# Nanobody recognition of an Alicyclobacillus glutaredoxin family protein

The target was a glutaredoxin family protein from Alicyclobacillus.

Target sequence: MSSNPRVVVYSSPTCSDCNAGKKFLTEHNIDYVDHDVSQQSEADALKKLTGKSIVPTFVINDKILYGFAASREEIEGLLLKSRS

Starting nanobody, numbered sequentially along the chain: QVQLQESGGGLEQAGDSLRLSCAASGLTSSDNRFGWFRQAPGKEREFVAYINIRYGSTYYTNSVKGRFTISRDNAKNTVYLQMNSLKPEDTAVYYCARRLAAGAVPYAENYNYWGQGTQVTVSS

Folding the sequences together gives this model.
């Protein structure tokens, strides 16, 4: 059984899908690194990493997933299966 | 009452290694989330590293990845920061901190308890 996965989120505070994703992580006691793309340097870093400006972007271990609602089932599989 | 005491700071040369310790007392079973932050002169306190000791998960700011390792002693009450390949830009006061709630790791305002800090100075 693998250890808890690494979770990184690129987000904006005004993005409702971002906030839903963050709420999901918090409700499941999942720690994550948040990169607030309202700061230009973080927005530039996201573009450099993915070639896109999509929020939320999740990086779970090495897997990049775009959108919380759009990726919810896969995010749950990555984060909740490894903890059961 | 949770108390955190950092130690191990000092003067090092670039390329050297140094291990910081964060001795914690007053912990309960819910005290699983610890971080290291640093503050250079004239700058804001910045996130360095984080550990959740229950799950073993760790996070690092990009500038220290591959050089710094956060860990925990078997004694449970001490969190370490191993700093390898030190650079002058690592010069700062290093603070240990603890938080109760899960969530976004790099934001200092989410940490409830802080140590006094230990100075690390790296000369070229």
């Amino acid at each position: 059984m693998s250890s808890n996965p690494r979770v990184v989120v690129y987000s904006s505070p005004t993005c409702s899908d971002c906030n839903a994703g963050k709420k999901f992580l918090t409700e499941h006691n999942i720690d994550y690194v948040d990169h607030d793309v309202s700061q230009q340097s973080e927005a530039d870093a996201l573009k450099k990493l993915t070639g896109k400006s999509i929020v939320p972007t999740f990086v779970i271990n090495d897997k990049i997933l775009y959108g919380f609602a759009a990726s919810r089932e896969e995010i749950e599989g990555l984060l909740l299966k490894s903890r059961s | 009452q949770v108390q955190l005491q950092e130690s191990g700071g000092g003067l090092e040369q670039a390329g050297d290694s140094l291990r910081l310790s964060c001795a914690a007392s007053g912990l309960t079973s819910s005290d699983n989330r610890f971080g290291w932050f640093r503050q250079a002169p004239g700058k804001e306190r910045e996130f360095v590293a984080y550990i959740n000791i229950r799950y073993g998960s760790t996070y690092y700011t990009n500038s220290v990845k591959g050089r710094f390792t956060i860990s925990r002693d078997n004694a449970k009450n001490t969190v370490y920061l191993q700093m390898n390949s030190l650079k002058p830009e690592d010069t700062a006061v290093y603070y240990c901190a603890r938080r109760l709630a899960a969530g976004a790791v790099p934001y200092a305002e989410n940490y409830n308890y802080w140590g006094q800090g230990t100075q690390v100075t790296v000369s070229s």

All structures and effects on binding were computed, not measured, and reflect how a predictive model judged the interface.

## 1. V105Y

Val105, in the nanobody's CDR3, lay against target Tyr32, and their backbones shared a hydrogen bond. With tyrosine here, predicted binding was weaker. The model could not place the variant reliably, perhaps because the larger ring crowded the backbone pairing.

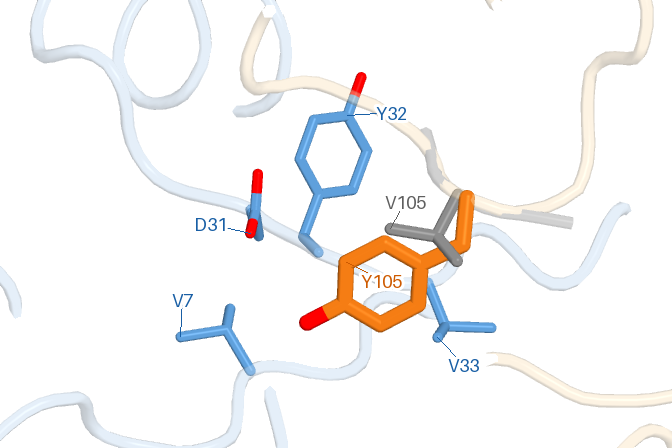
V105Y near target Asp31, Tyr32 and Val33, with the old side chain gray, the new one orange and target residues blue. Dashes in these pictures mark polar contacts in a single prediction; some don't hold up in repeat predictions, and the text doesn't count them.

## 2. Y107F

CDR3 residue Tyr107 rested on target Asp34 and hydrogen-bonded to it. The phenylalanine variant was less likely to bind, by the model. Its position on the target was uncertain, but the only chemical loss was the hydroxyl, a natural partner for a carboxylate.

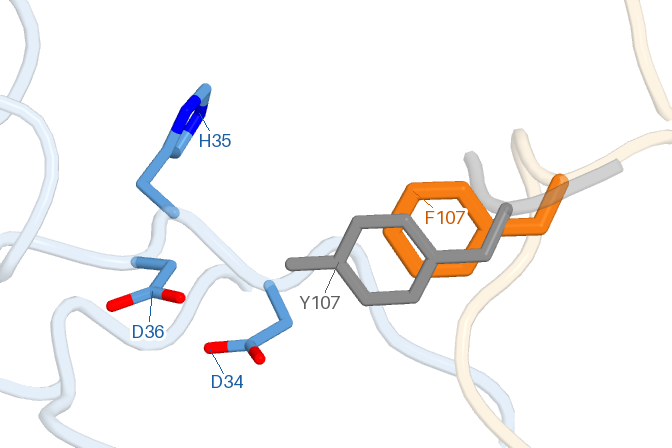
Y107F beside target Asp34, His35 and Asp36.

## 3. G103D

Gly103 of CDR3 paired its backbone with that of target Tyr32. Aspartate weakened predicted binding. No dependable complex emerged, possibly because there was little room for a side chain so close to the target.

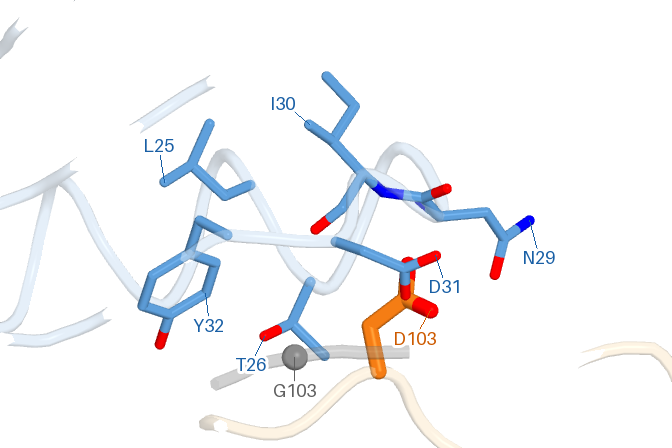
G103D overlaid on the parent's pose, near target Asn29, Ile30, Asp31 and Tyr32.

## 4. A102W + G103V

In CDR3, Ala102 touched target Asn29, next to the backbone bond between Gly103 and target Tyr32. The model rated the double variant less likely to bind. It found no convincing arrangement; added bulk was a plausible cause, though neither mutation could be blamed separately.

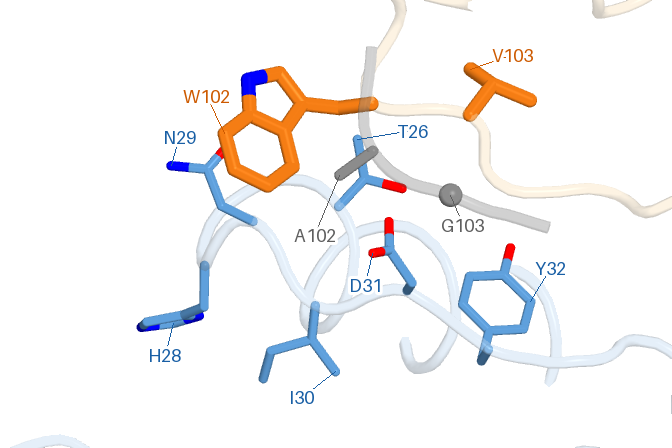
A102W + G103V overlaid on the parent's pose, near target Thr26, Asn29, Ile30 and Tyr32.

## 5. Y50F

Tyr50 in CDR2 leaned on Asp31, in a target loop, and hydrogen-bonded to it. Predicted binding became much stronger with phenylalanine, and this variant became the parent sequence.

The ring kept its contact but lost the hydrogen bond. Nanobody Arg33, already salt-bridged to Asp31, now also settled against it. The hydroxyl may have competed with the arginine for space around the carboxylate.

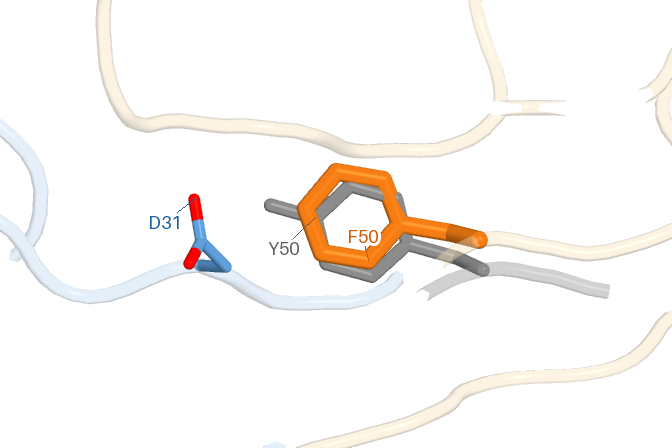
Y50F beside target Asp31.

## 6. A104S

The methyl group of CDR3 residue Ala104 sat against target Tyr32. Serine left predicted binding about the same and was not kept.

It preserved that contact and bonded to the backbone of target Asp34. Nanobody Arg33 and Pro106 gained contacts with target Asn29 and Val33, respectively, but Tyr107 lost its packing and its bond to the Asp34 backbone. Gains and losses apparently cancelled.

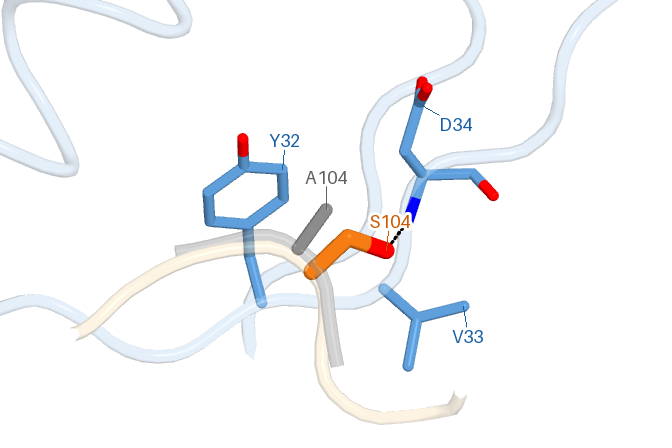
A104S beside target Tyr32, Val33 and Asp34.

## 7. P106T

Pro106 in CDR3 only grazed target Tyr32, Val33 and Asp34. Threonine made binding far less likely, by the model. The variant could not be docked with confidence. Such light contacts did not explain the loss, but proline restricts the backbone and may have held its neighbours in place.

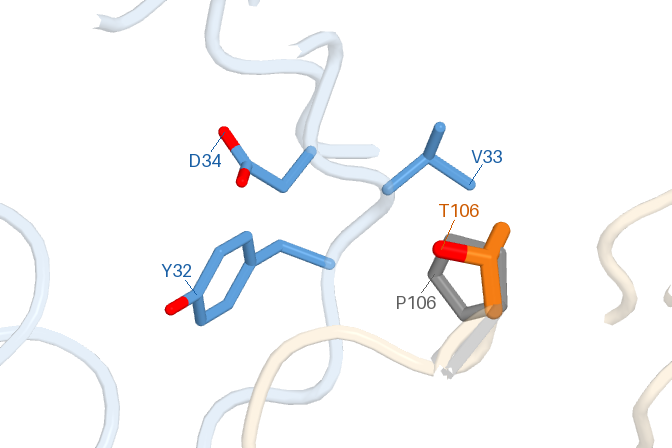
P106T overlaid on the parent's pose, near target Tyr32, Val33 and Asp34.

## 8. Y55L + S57L

In CDR2, Tyr55 lay against Asn4 near the target's N-terminus, and Ser57 brushed the same residue. The two leucines strengthened predicted binding, giving a new parent sequence.

Leu55 kept the contact and added a backbone hydrogen bond to Asn4. Leu57 rested on target Arg6, whose long aliphatic stem suits a nonpolar neighbour, and nanobody Gly103 gained a backbone bond with target Ile30. The pair probably improved the fit, though their separate contributions were unknown.

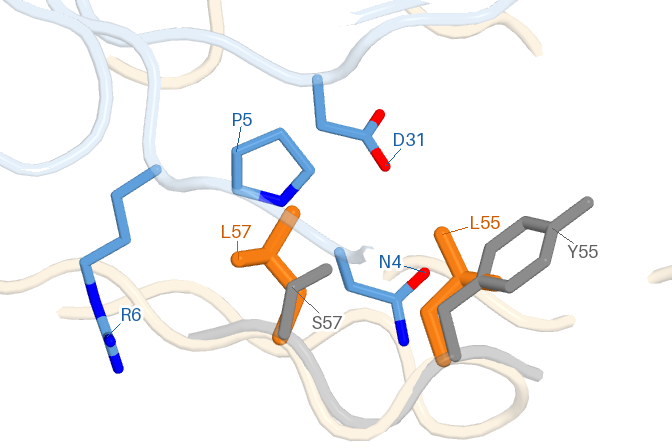
Y55L + S57L beside target Asn4, Pro5 and Arg6.

## 9. A104G

Nanobody Ala104 contacted target Tyr32. Removing its methyl group left predicted binding much weaker. Glycine scarcely reached Tyr32, and although nanobody Ala102 now touched target Ile30, Tyr107 lost its bond to the backbone of target Asp34. Since serine had been tolerated, a small side chain seemed necessary to fill the space or steady the loop.

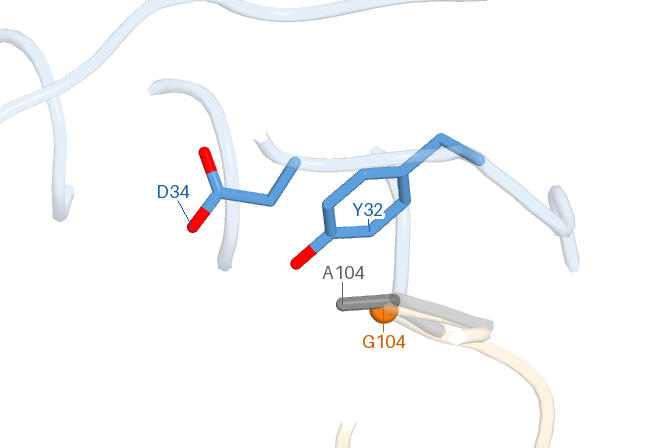
A104G beside target Tyr32 and Asp34.

## 10. T58Q

Thr58 in CDR2 hydrogen-bonded to target Arg6 through both backbone and side chain. Glutamine made no appreciable difference to predicted binding, and the parent sequence stood. Only the backbone bond survived, suggesting that the side-chain bond contributed little.

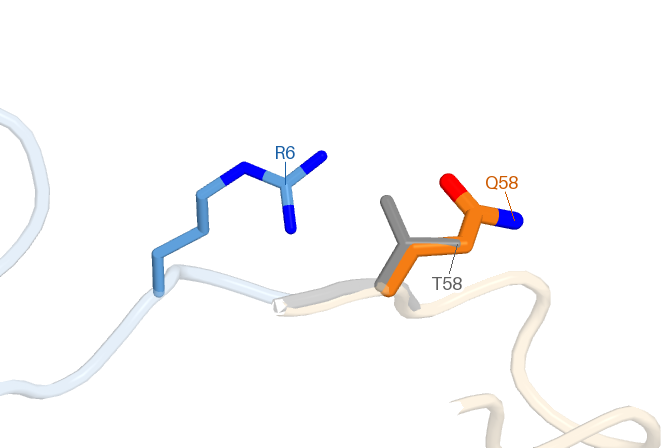
T58Q beside target Arg6.

## 11. Y107F

In this parent sequence, nanobody Tyr107 lay on target Asp34 and hydrogen-bonded to both its side chain and backbone. By the model, the variant was far less likely to bind. Phe107 still touched Asp34 but made neither bond, so ring contact alone appeared insufficient.

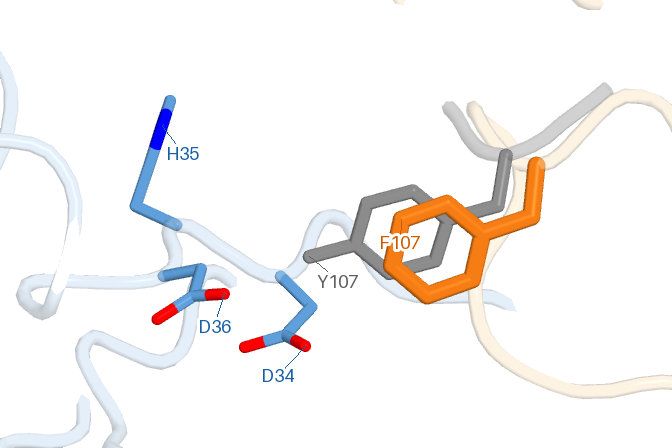
Y107F beside target Asp34, His35 and Asp36.

## 12. R33Y + L55V

Arg33 in CDR1 pressed against target Asp31 in a salt bridge, while Leu55 touched and backbone-bonded to target Asn4. Predicted binding fell sharply. The model gave no trustworthy complex. Losing the positive charge beside Asp31 was a likely cause, although valine may have contributed.

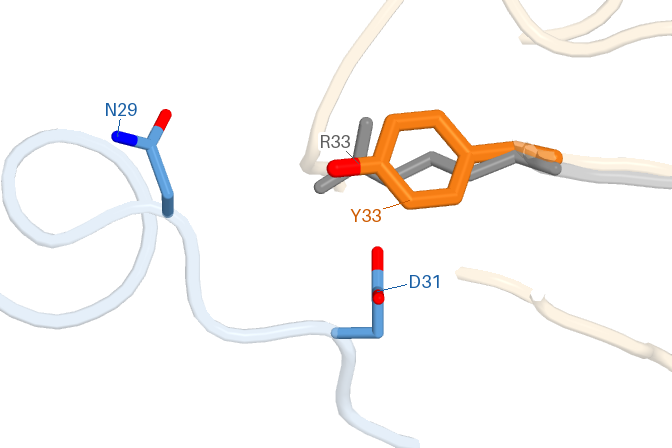
R33Y overlaid on the parent's pose, near target Asn29 and Asp31.

## 13. F50L + G103L

Nanobody Phe50 rested on target Asp31, and Gly103 made backbone bonds with target Ile30 and Tyr32. This variant was much less likely to bind, by the model, which could not settle on a placement. The result fitted the idea that position 103 lacked room, but the lost ring at 50 could also have mattered.

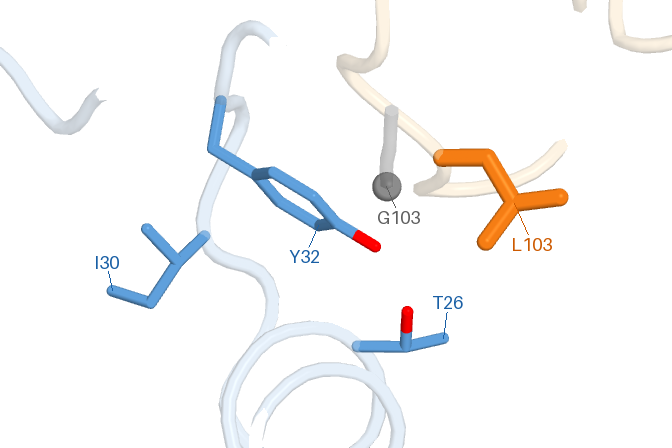
G103L overlaid on the parent's pose, near target Thr26, Ile30 and Tyr32.

## 14. F50Y + L57S

In CDR2, Phe50 touched target Asp31 and Leu57 touched target Arg6. Restoring both starting residues greatly weakened predicted binding.

Tyr50 bonded to Asp31 again, and Ser57 bonded to target Asn4. However, nanobody Arg33 and Tyr59 lost their packing against target Asp31 and Tyr32, respectively, and Gly103 lost its bond to target Ile30. The new hydrogen bonds apparently did not repay the looser fit.

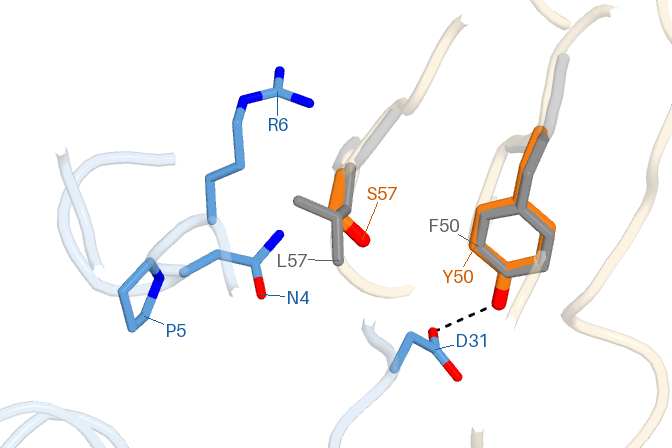
F50Y + L57S beside target Asn4, Arg6 and Asp31.

## 15. L55F + Y107L

Nanobody Leu55 and Tyr107 touched and hydrogen-bonded to target Asn4 and Asp34, respectively. Predicted binding was weaker for this pair. Phe55 kept the contact but not the backbone bond, and Leu107 made no lasting contact with the target. Nanobody Pro106 moved against target Val33, seemingly too small a gain to offset these losses.

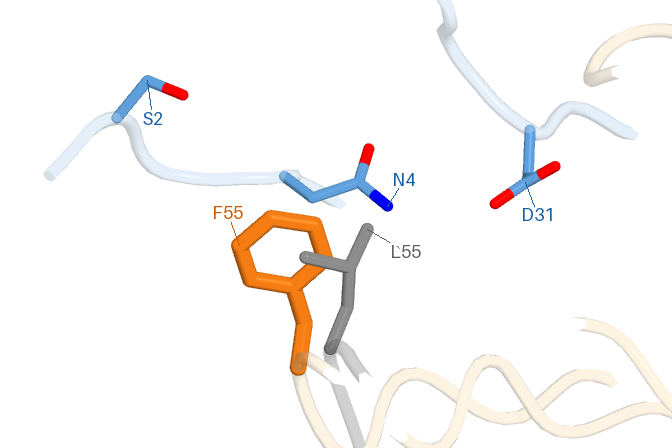
L55F beside target Ser2, Asn4 and Asp31.

## 16. F50Y + Y107K

Nanobody Phe50 lay on target Asp31, and Tyr107 held target Asp34 through packing and hydrogen bonds. The model judged the variant far less likely to bind.

Lys107 formed a salt bridge with Asp34, and Tyr50 bonded to Asp31, but nanobody Arg33 lost its packing on Asp31 and Tyr59 lost its contacts there. Either mutation could have been responsible, so the value of lysine remained unresolved.

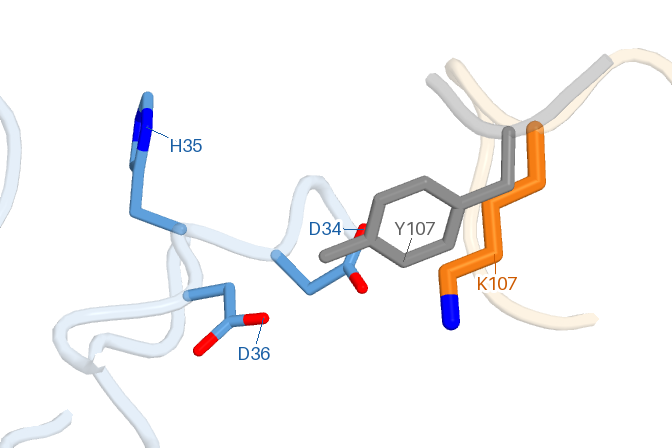
Y107K beside target Asp34, His35 and Asp36.

## 17. N52R + R99K

Asn52 in CDR2 hydrogen-bonded to target Asp31, whereas Arg99 in CDR3 had no persistent target contact. Predicted binding grew stronger, and the variant became the parent sequence.

Arg52 formed a salt bridge with Asp31 and bonded to the backbone of target Asn29, while Lys99 only skimmed Asp31. Nanobody Arg33 gained a bond to Asn29, and the Gly103 backbone gained one to Asp31. More positive charge at the carboxylate was a plausible explanation, although neither mutation was tested alone.

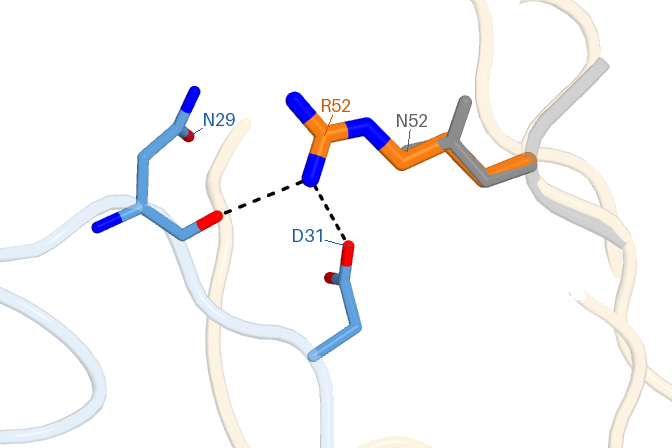
N52R beside target Asn29 and Asp31.

## 18. Y107F

Nanobody Tyr107 still lay on target Asp34, bonded to its side chain and backbone. Phenylalanine weakened predicted binding and was not kept. The ring stayed in contact without the bonds, suggesting that the added interactions around target Asp31 had not made the hydroxyl dispensable.

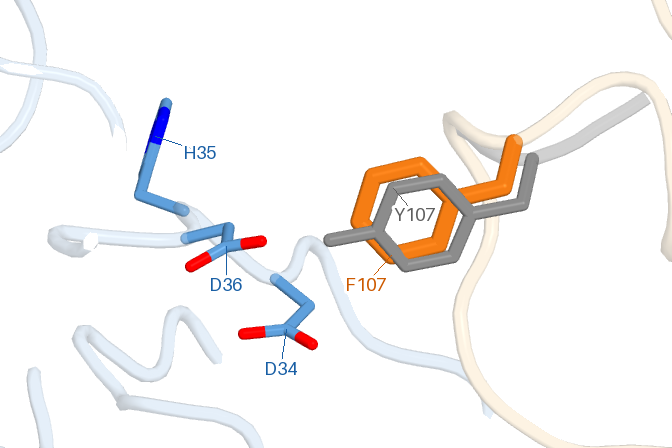
Y107F beside target Asp34, His35 and Asp36.

## What the predictions favored

The best design was variant 17, carrying Y50F + N52R + Y55L + S57L + R99K. Its interface was confidently modelled, and its predicted binding was far stronger than that of the starting nanobody.

Final sequence: QVQLQESGGGLEQAGDSLRLSCAASGLTSSDNRFGWFRQAPGKEREFVAFIRIRLGLTYYTNSVKGRFTISRDNAKNTVYLQMNSLKPEDTAVYYCARKLAAGAVPYAENYNYWGQGTQVTVSS

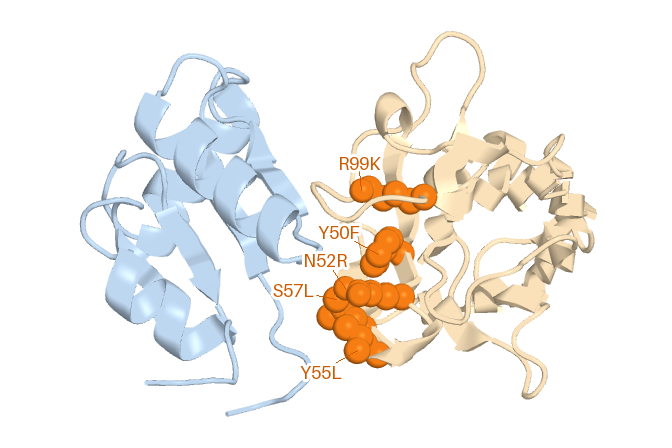
The final complex, with the target pale blue, the nanobody pale orange and side chains that differ from the start as orange spheres.

Around target Asp31 and Asn29, the predictions favored arginines at nanobody positions 33 and 52, with phenylalanine rather than tyrosine at 50. Nanobody Tyr59, never varied, spanned target Arg6 and Asp31 to Val33. Near the target's N-terminus, leucines at 55 and 57 were favored as a pair, although Leu57 was not among the final contacts. Position 58 accepted threonine or glutamine, both bonding to target Arg6 through the backbone.

Along target Tyr32 to Asp34, the predictions favored a compact CDR3 with its backbone pairing intact: glycine at 103, alanine or serine at 104, valine at 105, proline at 106 and a hydrogen-bonding tyrosine at 107. The changes to avoid were a side chain at 103, a bulky ring at 105, and loss of the side chain at 104, the proline at 106 or the hydroxyl at 107.